Student: The target is a NifB/NifX family molybdenum-iron cluster-binding protein from Butyrivibrio, possibly just one domain of it: MAEAVKAAIAFDNFDKPFVRFGKMDHVRVYEIEPDEIIEKELLDIPDASLFKTTEGNGCPGKNEPFLNEVAALLTGCKFLIVGETGGQPGRVLLRYGINVLEQQGEVAEVLGRLQAYLEKSK

The starting binder is a nanobody: QVQLQESGGGLVQPGGSLRLSCAASGFISSIVMMRWYRQAPGEEREFVAFIEASDGSTNYADSVKGRFTISRDNGKNTLYLQMNSLKPEDTAVYFCVALRRDLKKSWGQGTQVTVSS

Structure prediction before any mutation:
């Protein structure tokens, strides 16, 4: 039986999709099934500055406590889709079973591409 | 609302060729991707190929790669599937599908392709 796959897409505070990982303001979570794609929820991403780190450059993508929080918020998602990311977010989120993907374009086009990929690799 | 109508199916011998067409009407500007699917009797629908509206990028199922070619006309109202080197296992009803910007799909009624000696 085919299972639904959840994918989160990163948006900035102007609701622009596919932003850099460090610029995420919120994510929208979509449930992808062979016959449909449904937006399920919107999740606000907390400001990385609220998460204490000993690393001094302030980059959200290098703030491991922040990355762990993002992964926890995305529990159940197989994918997080951003426009661009450094290597650390991908490594941290993968430990939680979340694959970070870099994509561009329109939301529906990107989700349709992912749906087709999932059908192909069945 | 988008309406799709397939045509071009029929009976063909193994090794033969057919060209399927899918005419789109209605809110065609809402289409972000068009796909071909097929379904043989008693089986689940199978992905065949897609083409993106934005840049014309294409993708194919492994079972048809190298034999089938998806394309659109410059007006972007008609989707084509050129099927060459047809095999009996290609026998199915072929469906045209449009994925719309609101994430909903529009389906055609299907056209029968039968490959038999």
């Amino acid at each position: 039986m085919a299972e639904a796959v959840k994918a989160a897409i990163a948006f900035d505070n102007f609701d622009k999709p596919f932003v850099r990982f460090g610029k995420m303001d919120h994510v929208r979570v979509y449930e992808i099934e062979p016959d449909e794609i449904i937006e399920k929820e919107l999740l606000d991403i907390p400001d990385a500055s609220l998460f204490k780190t000993t690393e001094g450059n302030g980059c959200p993508g290098k703030n491991e406590p922040f990355l762990n929080e993002v992964a926890a918020l995305l529990t159940g998602c197989k994918f997080l889709i951003v426009g661009e990311t450094g290597g650390q977010p991908g490594r941290v989120l993968l430990r939680y079973g979340i694959n970070v993907l870099e994509q561009q374009g329109e939301v529906a086009e990107v989700l349709g591409r992912l749906q087709a990929y999932l059908e192909k690799s069945k | 609302q988008v309406q799709l109508q397939e045509s071009g199916g029929g009976l063909v011998q193994p090794g033969g060729s057919l060209r399927l067409s899918c005419a789109a009407s209605g809110f065609i500007s809402s289409i972000v991707m068009m796909r071909w699917y097929r379904q043989a009797p008693g089986e689940e629908r199978e992905f065949v190929a897609f083409i993106e509206a934005s840049d014309g990028s294409t993708n194919y199922a492994d079972s048809v790669k190298g034999r089938f070619t998806i394309s659109r006309d410059n007006g972007k109202n008609t989707l084509y599937l050129q099927m060459n080197s047809l095999k009996p296992e290609d026998t199915a009803v072929y469906f045209c599908v449009a994925l719309r910007r609101d994430l909903k799909k529009s389906w055609g009624q299907g056209t029968q392709v039968t490959v038999s000696s």

Where do they meet?

Tutor: Mainly along the target's helix from A108 to K120, along with strand residues Y30, E36 and I37 and loop residues D35 and E106. Numbering runs sequentially along each chain, without an antibody scheme. All structures and effects here are predicted, and none rests on measured binding. Each round mutates the parent, the best design so far.

Student: Binder M33, in CDR1, rests against target G112 and R113. What does M33->F do?

Tutor: The modelled interface deteriorates sharply, and no reliable pose emerges. Flexible methionine can probably settle against the helix at glycine where a rigid ring cannot.

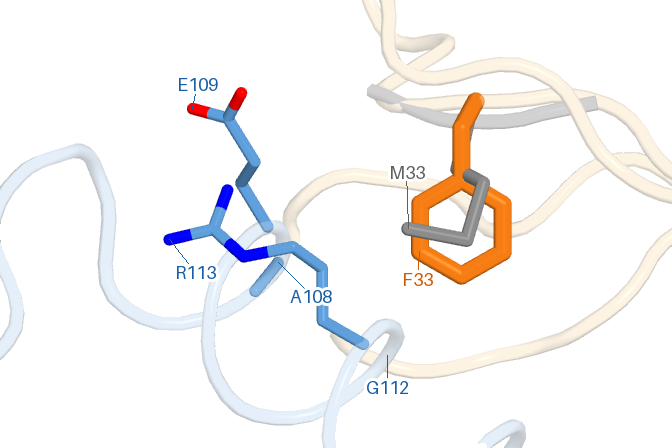
M33->F is shown near target A108, E109, G112 and R113, with the old side chain gray, the new one orange and target residues blue. Here and below, any dashes link polar atoms that lie close in one sampled model; the description keeps to bonds found in a majority of the models.

Student: In CDR3, R101 forms a salt bridge with target E106. What about R101->K?

Tutor: That is predicted to diminish binding. Lysine only grazes target A108, and the bridge is gone. Charge alone seems insufficient without arginine's reach and broad hydrogen-bonding tip.

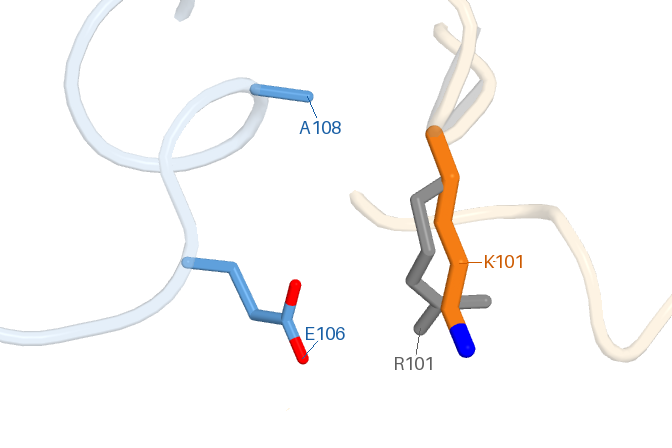
R101->K is shown with target E106 and A108.

Student: And R101->H, at that same bridge?

Tutor: It is expected to be a weaker binder. Histidine hydrogen-bonds to target E106 but, being shorter and mostly neutral, probably cannot replace the ion pair. R101 stays.

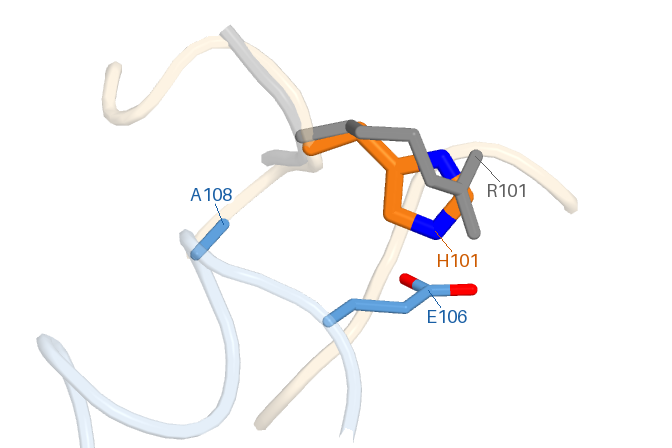
R101->H appears beside target E106 and A108.

Student: V32, in CDR1, lies against target A108 and E109. How does V32->L fare?

Tutor: It is predicted to be severely damaging, and the binder's placement becomes uncertain. There may be no room for a longer side chain so close to the helix.

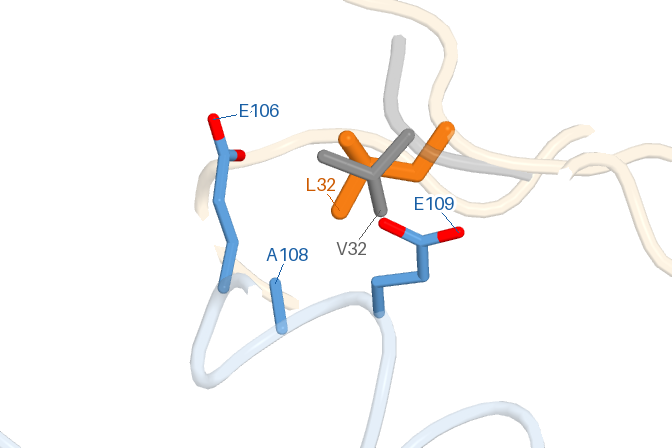
V32->L is drawn with target E106, A108 and E109.

Student: Take M33->F + E52->S + S54->Q. M33 covers target G112 and R113. In CDR2, E52 lies against target E109 and R113, bridging to the latter, while S54 hydrogen-bonds to E109.

Tutor: The modelled interface deteriorates greatly, leaving no trustworthy pose. M33->F does that alone, so we learn little about the other two mutations.

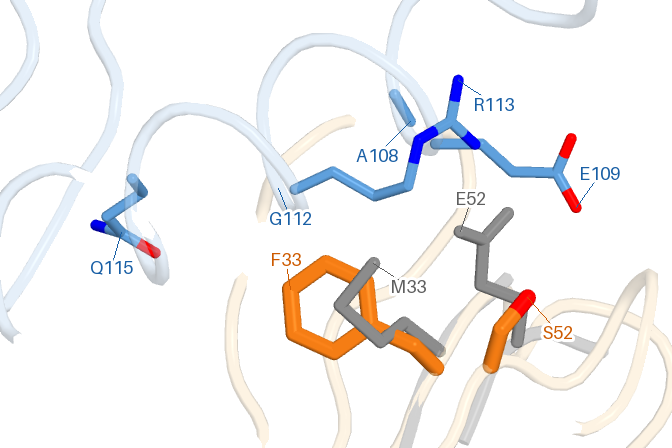
M33->F and E52->S are shown near target A108, E109, G112, R113 and Q115.

Student: What of R35->N + L99->S + L103->V? R35, in CDR1, hydrogen-bonds to target Q115 and the G112 backbone. In CDR3, L99 brushes target A108 and G112, and L103 nestles among Y30, I37, A108 and L111.

Tutor: Expect a far weaker binder, with no dependable placement. All three side chains shrink, perhaps leaving gaps, but none can be blamed individually.

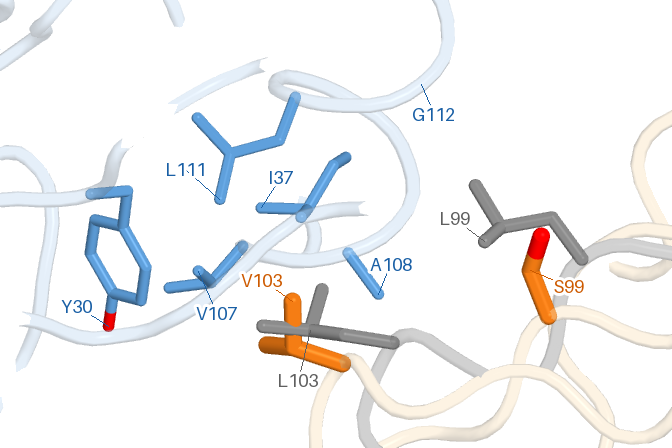
L103->V and L99->S appear with target Y30, I37, V107, A108, L111 and G112.

Student: I28, in CDR1, has no lasting contact with the target. Does I28->T matter?

Tutor: It is predicted to be tolerated, with little change. Threonine also stays clear of the target, which probably explains this. The parent is kept.

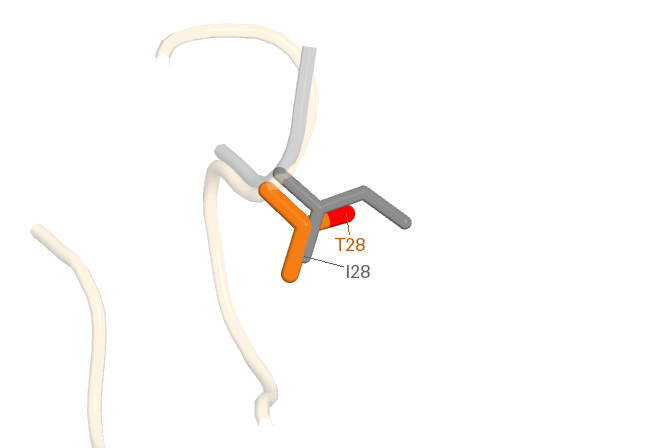
I28->T is shown with no target residue near enough to draw.

Student: K105, in CDR3, hydrogen-bonds to target Q115 and the P34 backbone. What happens with K105->A?

Tutor: The modelled interface holds about level, so the parent stands. Alanine makes no persistent contact, suggesting that lysine's bonds add little over bonds to water.

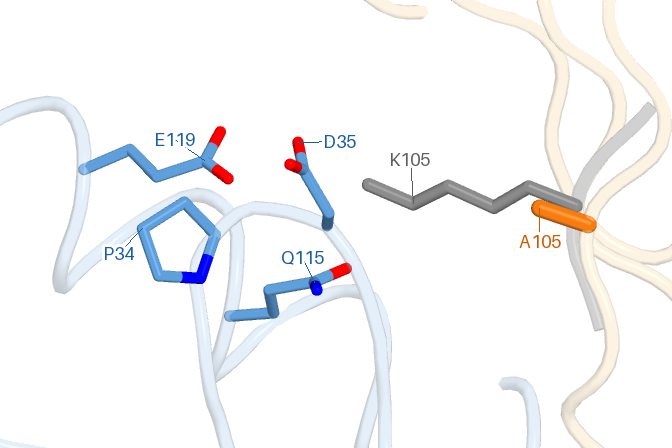
K105->A is drawn with target P34, D35, Q115 and E119.

Student: Binder E52 pairs with target R113 but also lies against the like-charged E109. What about E52->D?

Tutor: The prediction is diminished binding, with an uncertain pose. Aspartate may keep the repulsion while offering less chain to lay against those residues.

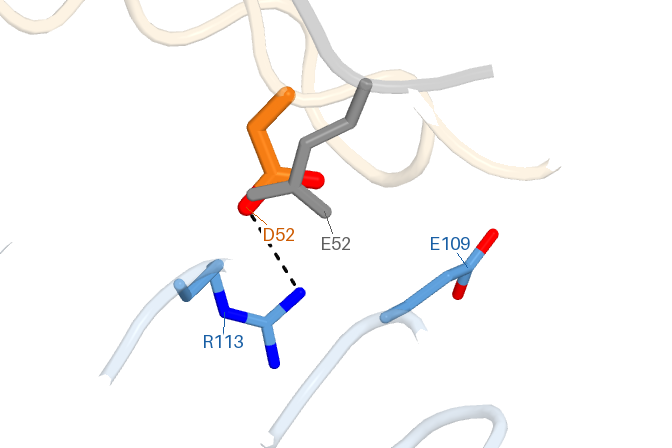
E52->D appears beside target E109 and R113.

Student: Consider R100->I + R101->K + L103->I in CDR3. R100 skims target A108, R101 bridges to E106, and L103 fills the hydrophobic patch around Y30 and L111.

Tutor: This is predicted to be highly damaging, and no convincing pose forms. R101->K is already harmful alone. The isoleucines may add to the harm, but their shares cannot be separated.

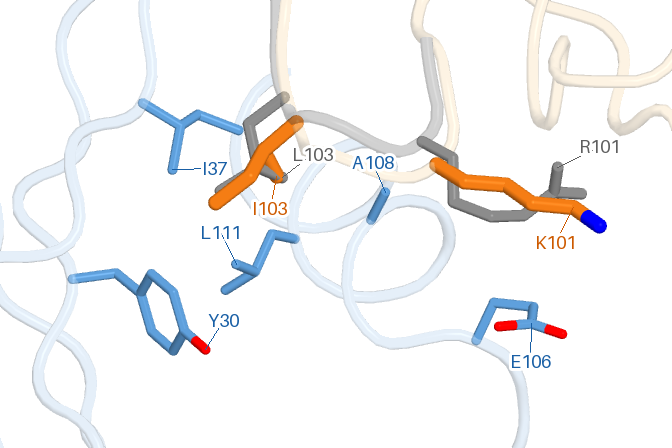
L103->I and R101->K are shown with target Y30, I37, E106, A108 and L111.

Student: Back at K105, with its bonds to target P34 and Q115, what does K105->F do?

Tutor: The modelled interface improves, making this the parent. The ring lies against target D35, E36 and I37. It probably buries surface that alanine cannot reach, since even acidic residues offer carbon atoms to rest on.

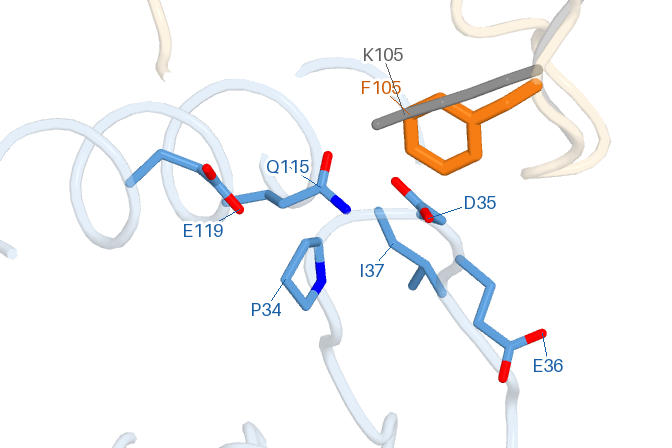
K105->F is drawn with target P34, D35, E36, I37, Q115 and E119.

Student: With that ring against target D35, E36 and I37, how does F105->N compare?

Tutor: It is expected to be a weaker binder. Asparagine hydrogen-bonds to the target's D35 backbone, while binder R35 loses its bond to target G112. Coverage seems to matter more here than polar bonds, and F105 stays.

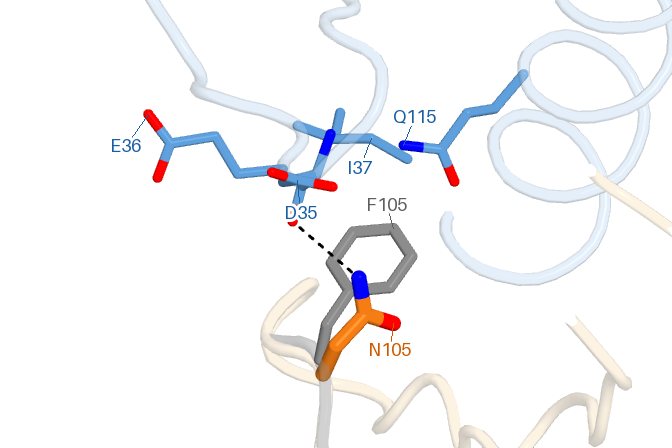
F105->N appears with target D35, E36, I37 and Q115.

Student: F50, in CDR2, sits on target A116. And F50->Y?

Tutor: That is predicted to boost binding and is carried forward. Tyrosine keeps the contact, and binder framework residue F47 now meets A116 too. The fit may be snugger, though the contacts show no role for the hydroxyl.

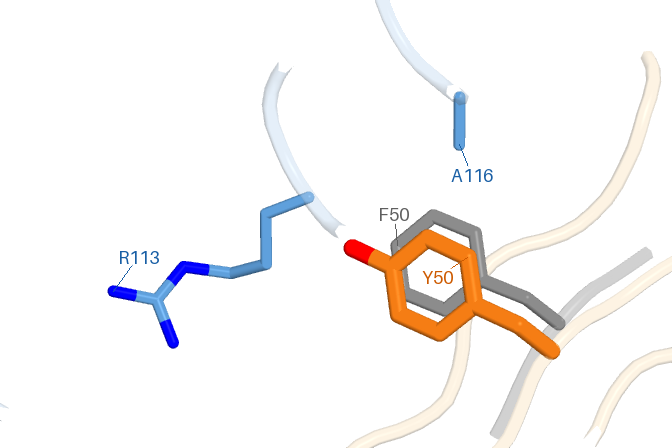
F50->Y is shown with target R113 and A116.

Student: How about Y50->R + R100->T + L103->F? Y50 rests on target A116, R100 grazes A108, and L103 sits among Y30, I37, A108 and L111.

Tutor: The modelled interface deteriorates markedly. The new residues keep those contacts, and F103 even adds target V107, while binder F47 leaves A116. Crowding at 103 or losing the ring at 50 could be responsible, but the contacts do not settle it.

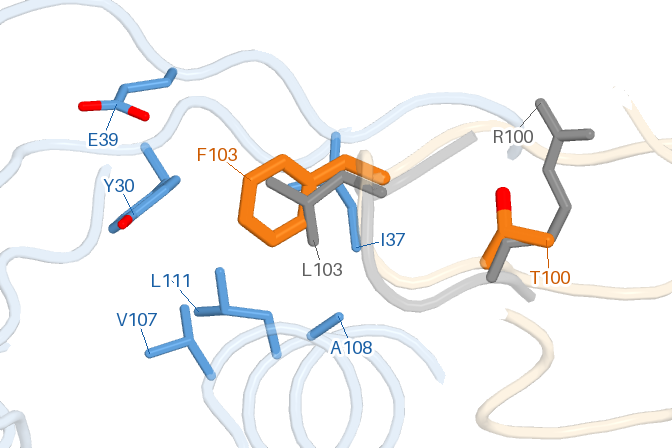
L103->F and R100->T are drawn with target Y30, I37, E39, V107, A108 and L111.

Student: Binder R35 bonds to target Q115 and the G112 backbone. What does R35->S bring?

Tutor: It is predicted to be damaging. Serine has no stable contact, and binder Y37 loses its hydrogen bond to target E119. Binder F105 gains contact with Q115, apparently too little to compensate in this parent.

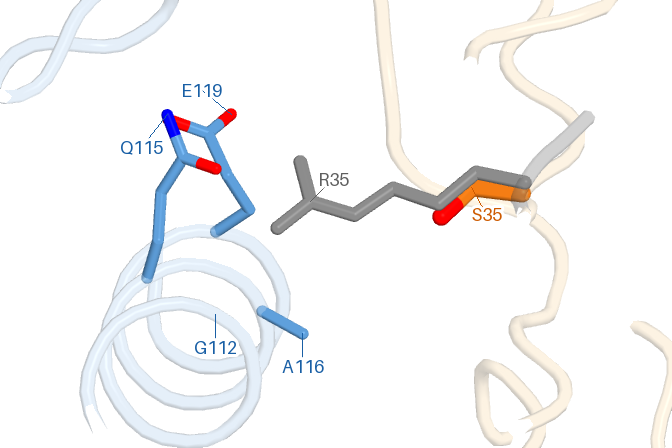
R35->S appears with target G112, Q115, A116 and E119.

Student: And I28->T + R35->S + E52->L? I28 is clear of the target, R35 has those same bonds, and E52 lies against target E109 and R113.

Tutor: The combination is predicted to be advantageous and becomes the parent. T28 and S35 make no lasting contact. L52 still lies against target E109 and R113, giving up the salt bridge but also the repulsion. Binder Y50 gains target R113, F105 gains Q115 and W107 gains D35, while binder Y37 leaves E119 and V32 leaves E109. Since I28->T is neutral in an earlier parent and R35->S is harmful alone, E52->L is a plausible contributor, but it is never tested singly and the mutations may cooperate.

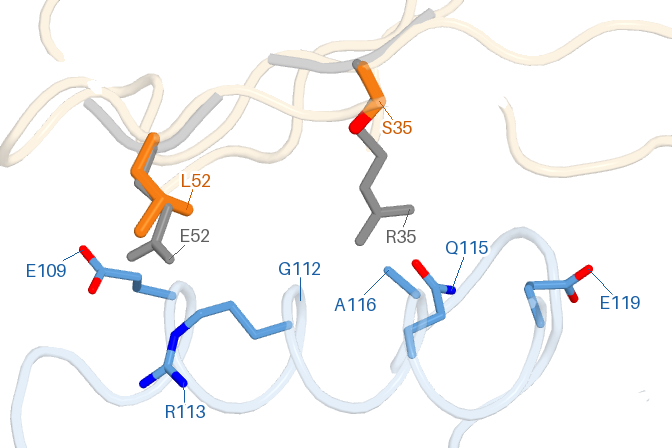
E52->L and R35->S are shown with target E109, G112, R113, Q115, A116 and E119.

Student: Which design is best overall?

Tutor: The one carrying I28->T + R35->S + F50->Y + E52->L + K105->F. It has a confidently modelled interface and is expected to be a much stronger binder than the start: QVQLQESGGGLVQPGGSLRLSCAASGFTSSIVMMSWYRQAPGEEREFVAYILASDGSTNYADSVKGRFTISRDNGKNTLYLQMNSLKPEDTAVYFCVALRRDLKFSWGQGTQVTVSS

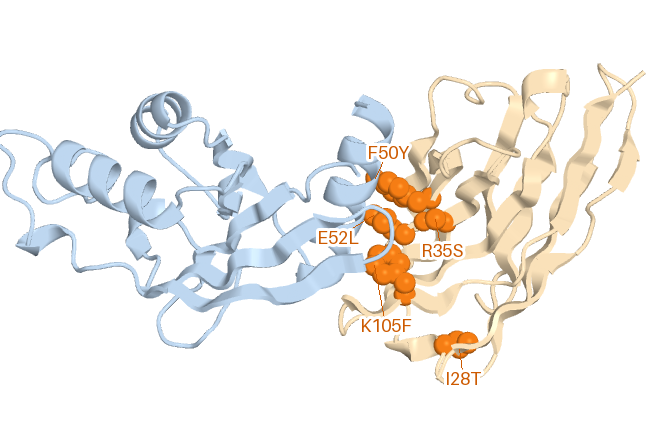
The whole final complex shows the target in pale blue and the binder in pale orange, with side chains that differ from the start as orange spheres.

Student: So what does this target want from a binder?

Tutor: The predictions favor close-fitting, largely nonpolar coverage of its helix and the neighboring strand. That means binder V32 against target A108, flexible M33 over G112 and R113, Y50 on R113 and A116, and an aromatic ring at 105 across D35, E36 and I37. Leucine suits the patch of target Y30, I37, A108 and L111, though binder position 103 is only varied alongside other mutations. Leucine at 52, against target E109 and R113, is favored as part of a combination.

Among polar contacts, the predictions favor binder R101 paired with target E106. The best design also keeps hydrogen bonds from binder S54 to target E109, and from binder N59 and the Y60 backbone to target K120, though their individual worth is untested. They argue against extra bulk at binder positions 32 and 33, lysine or histidine at 101, aspartate at 52, trading the ring at 105 for asparagine, and shrinking R35 to serine on its own.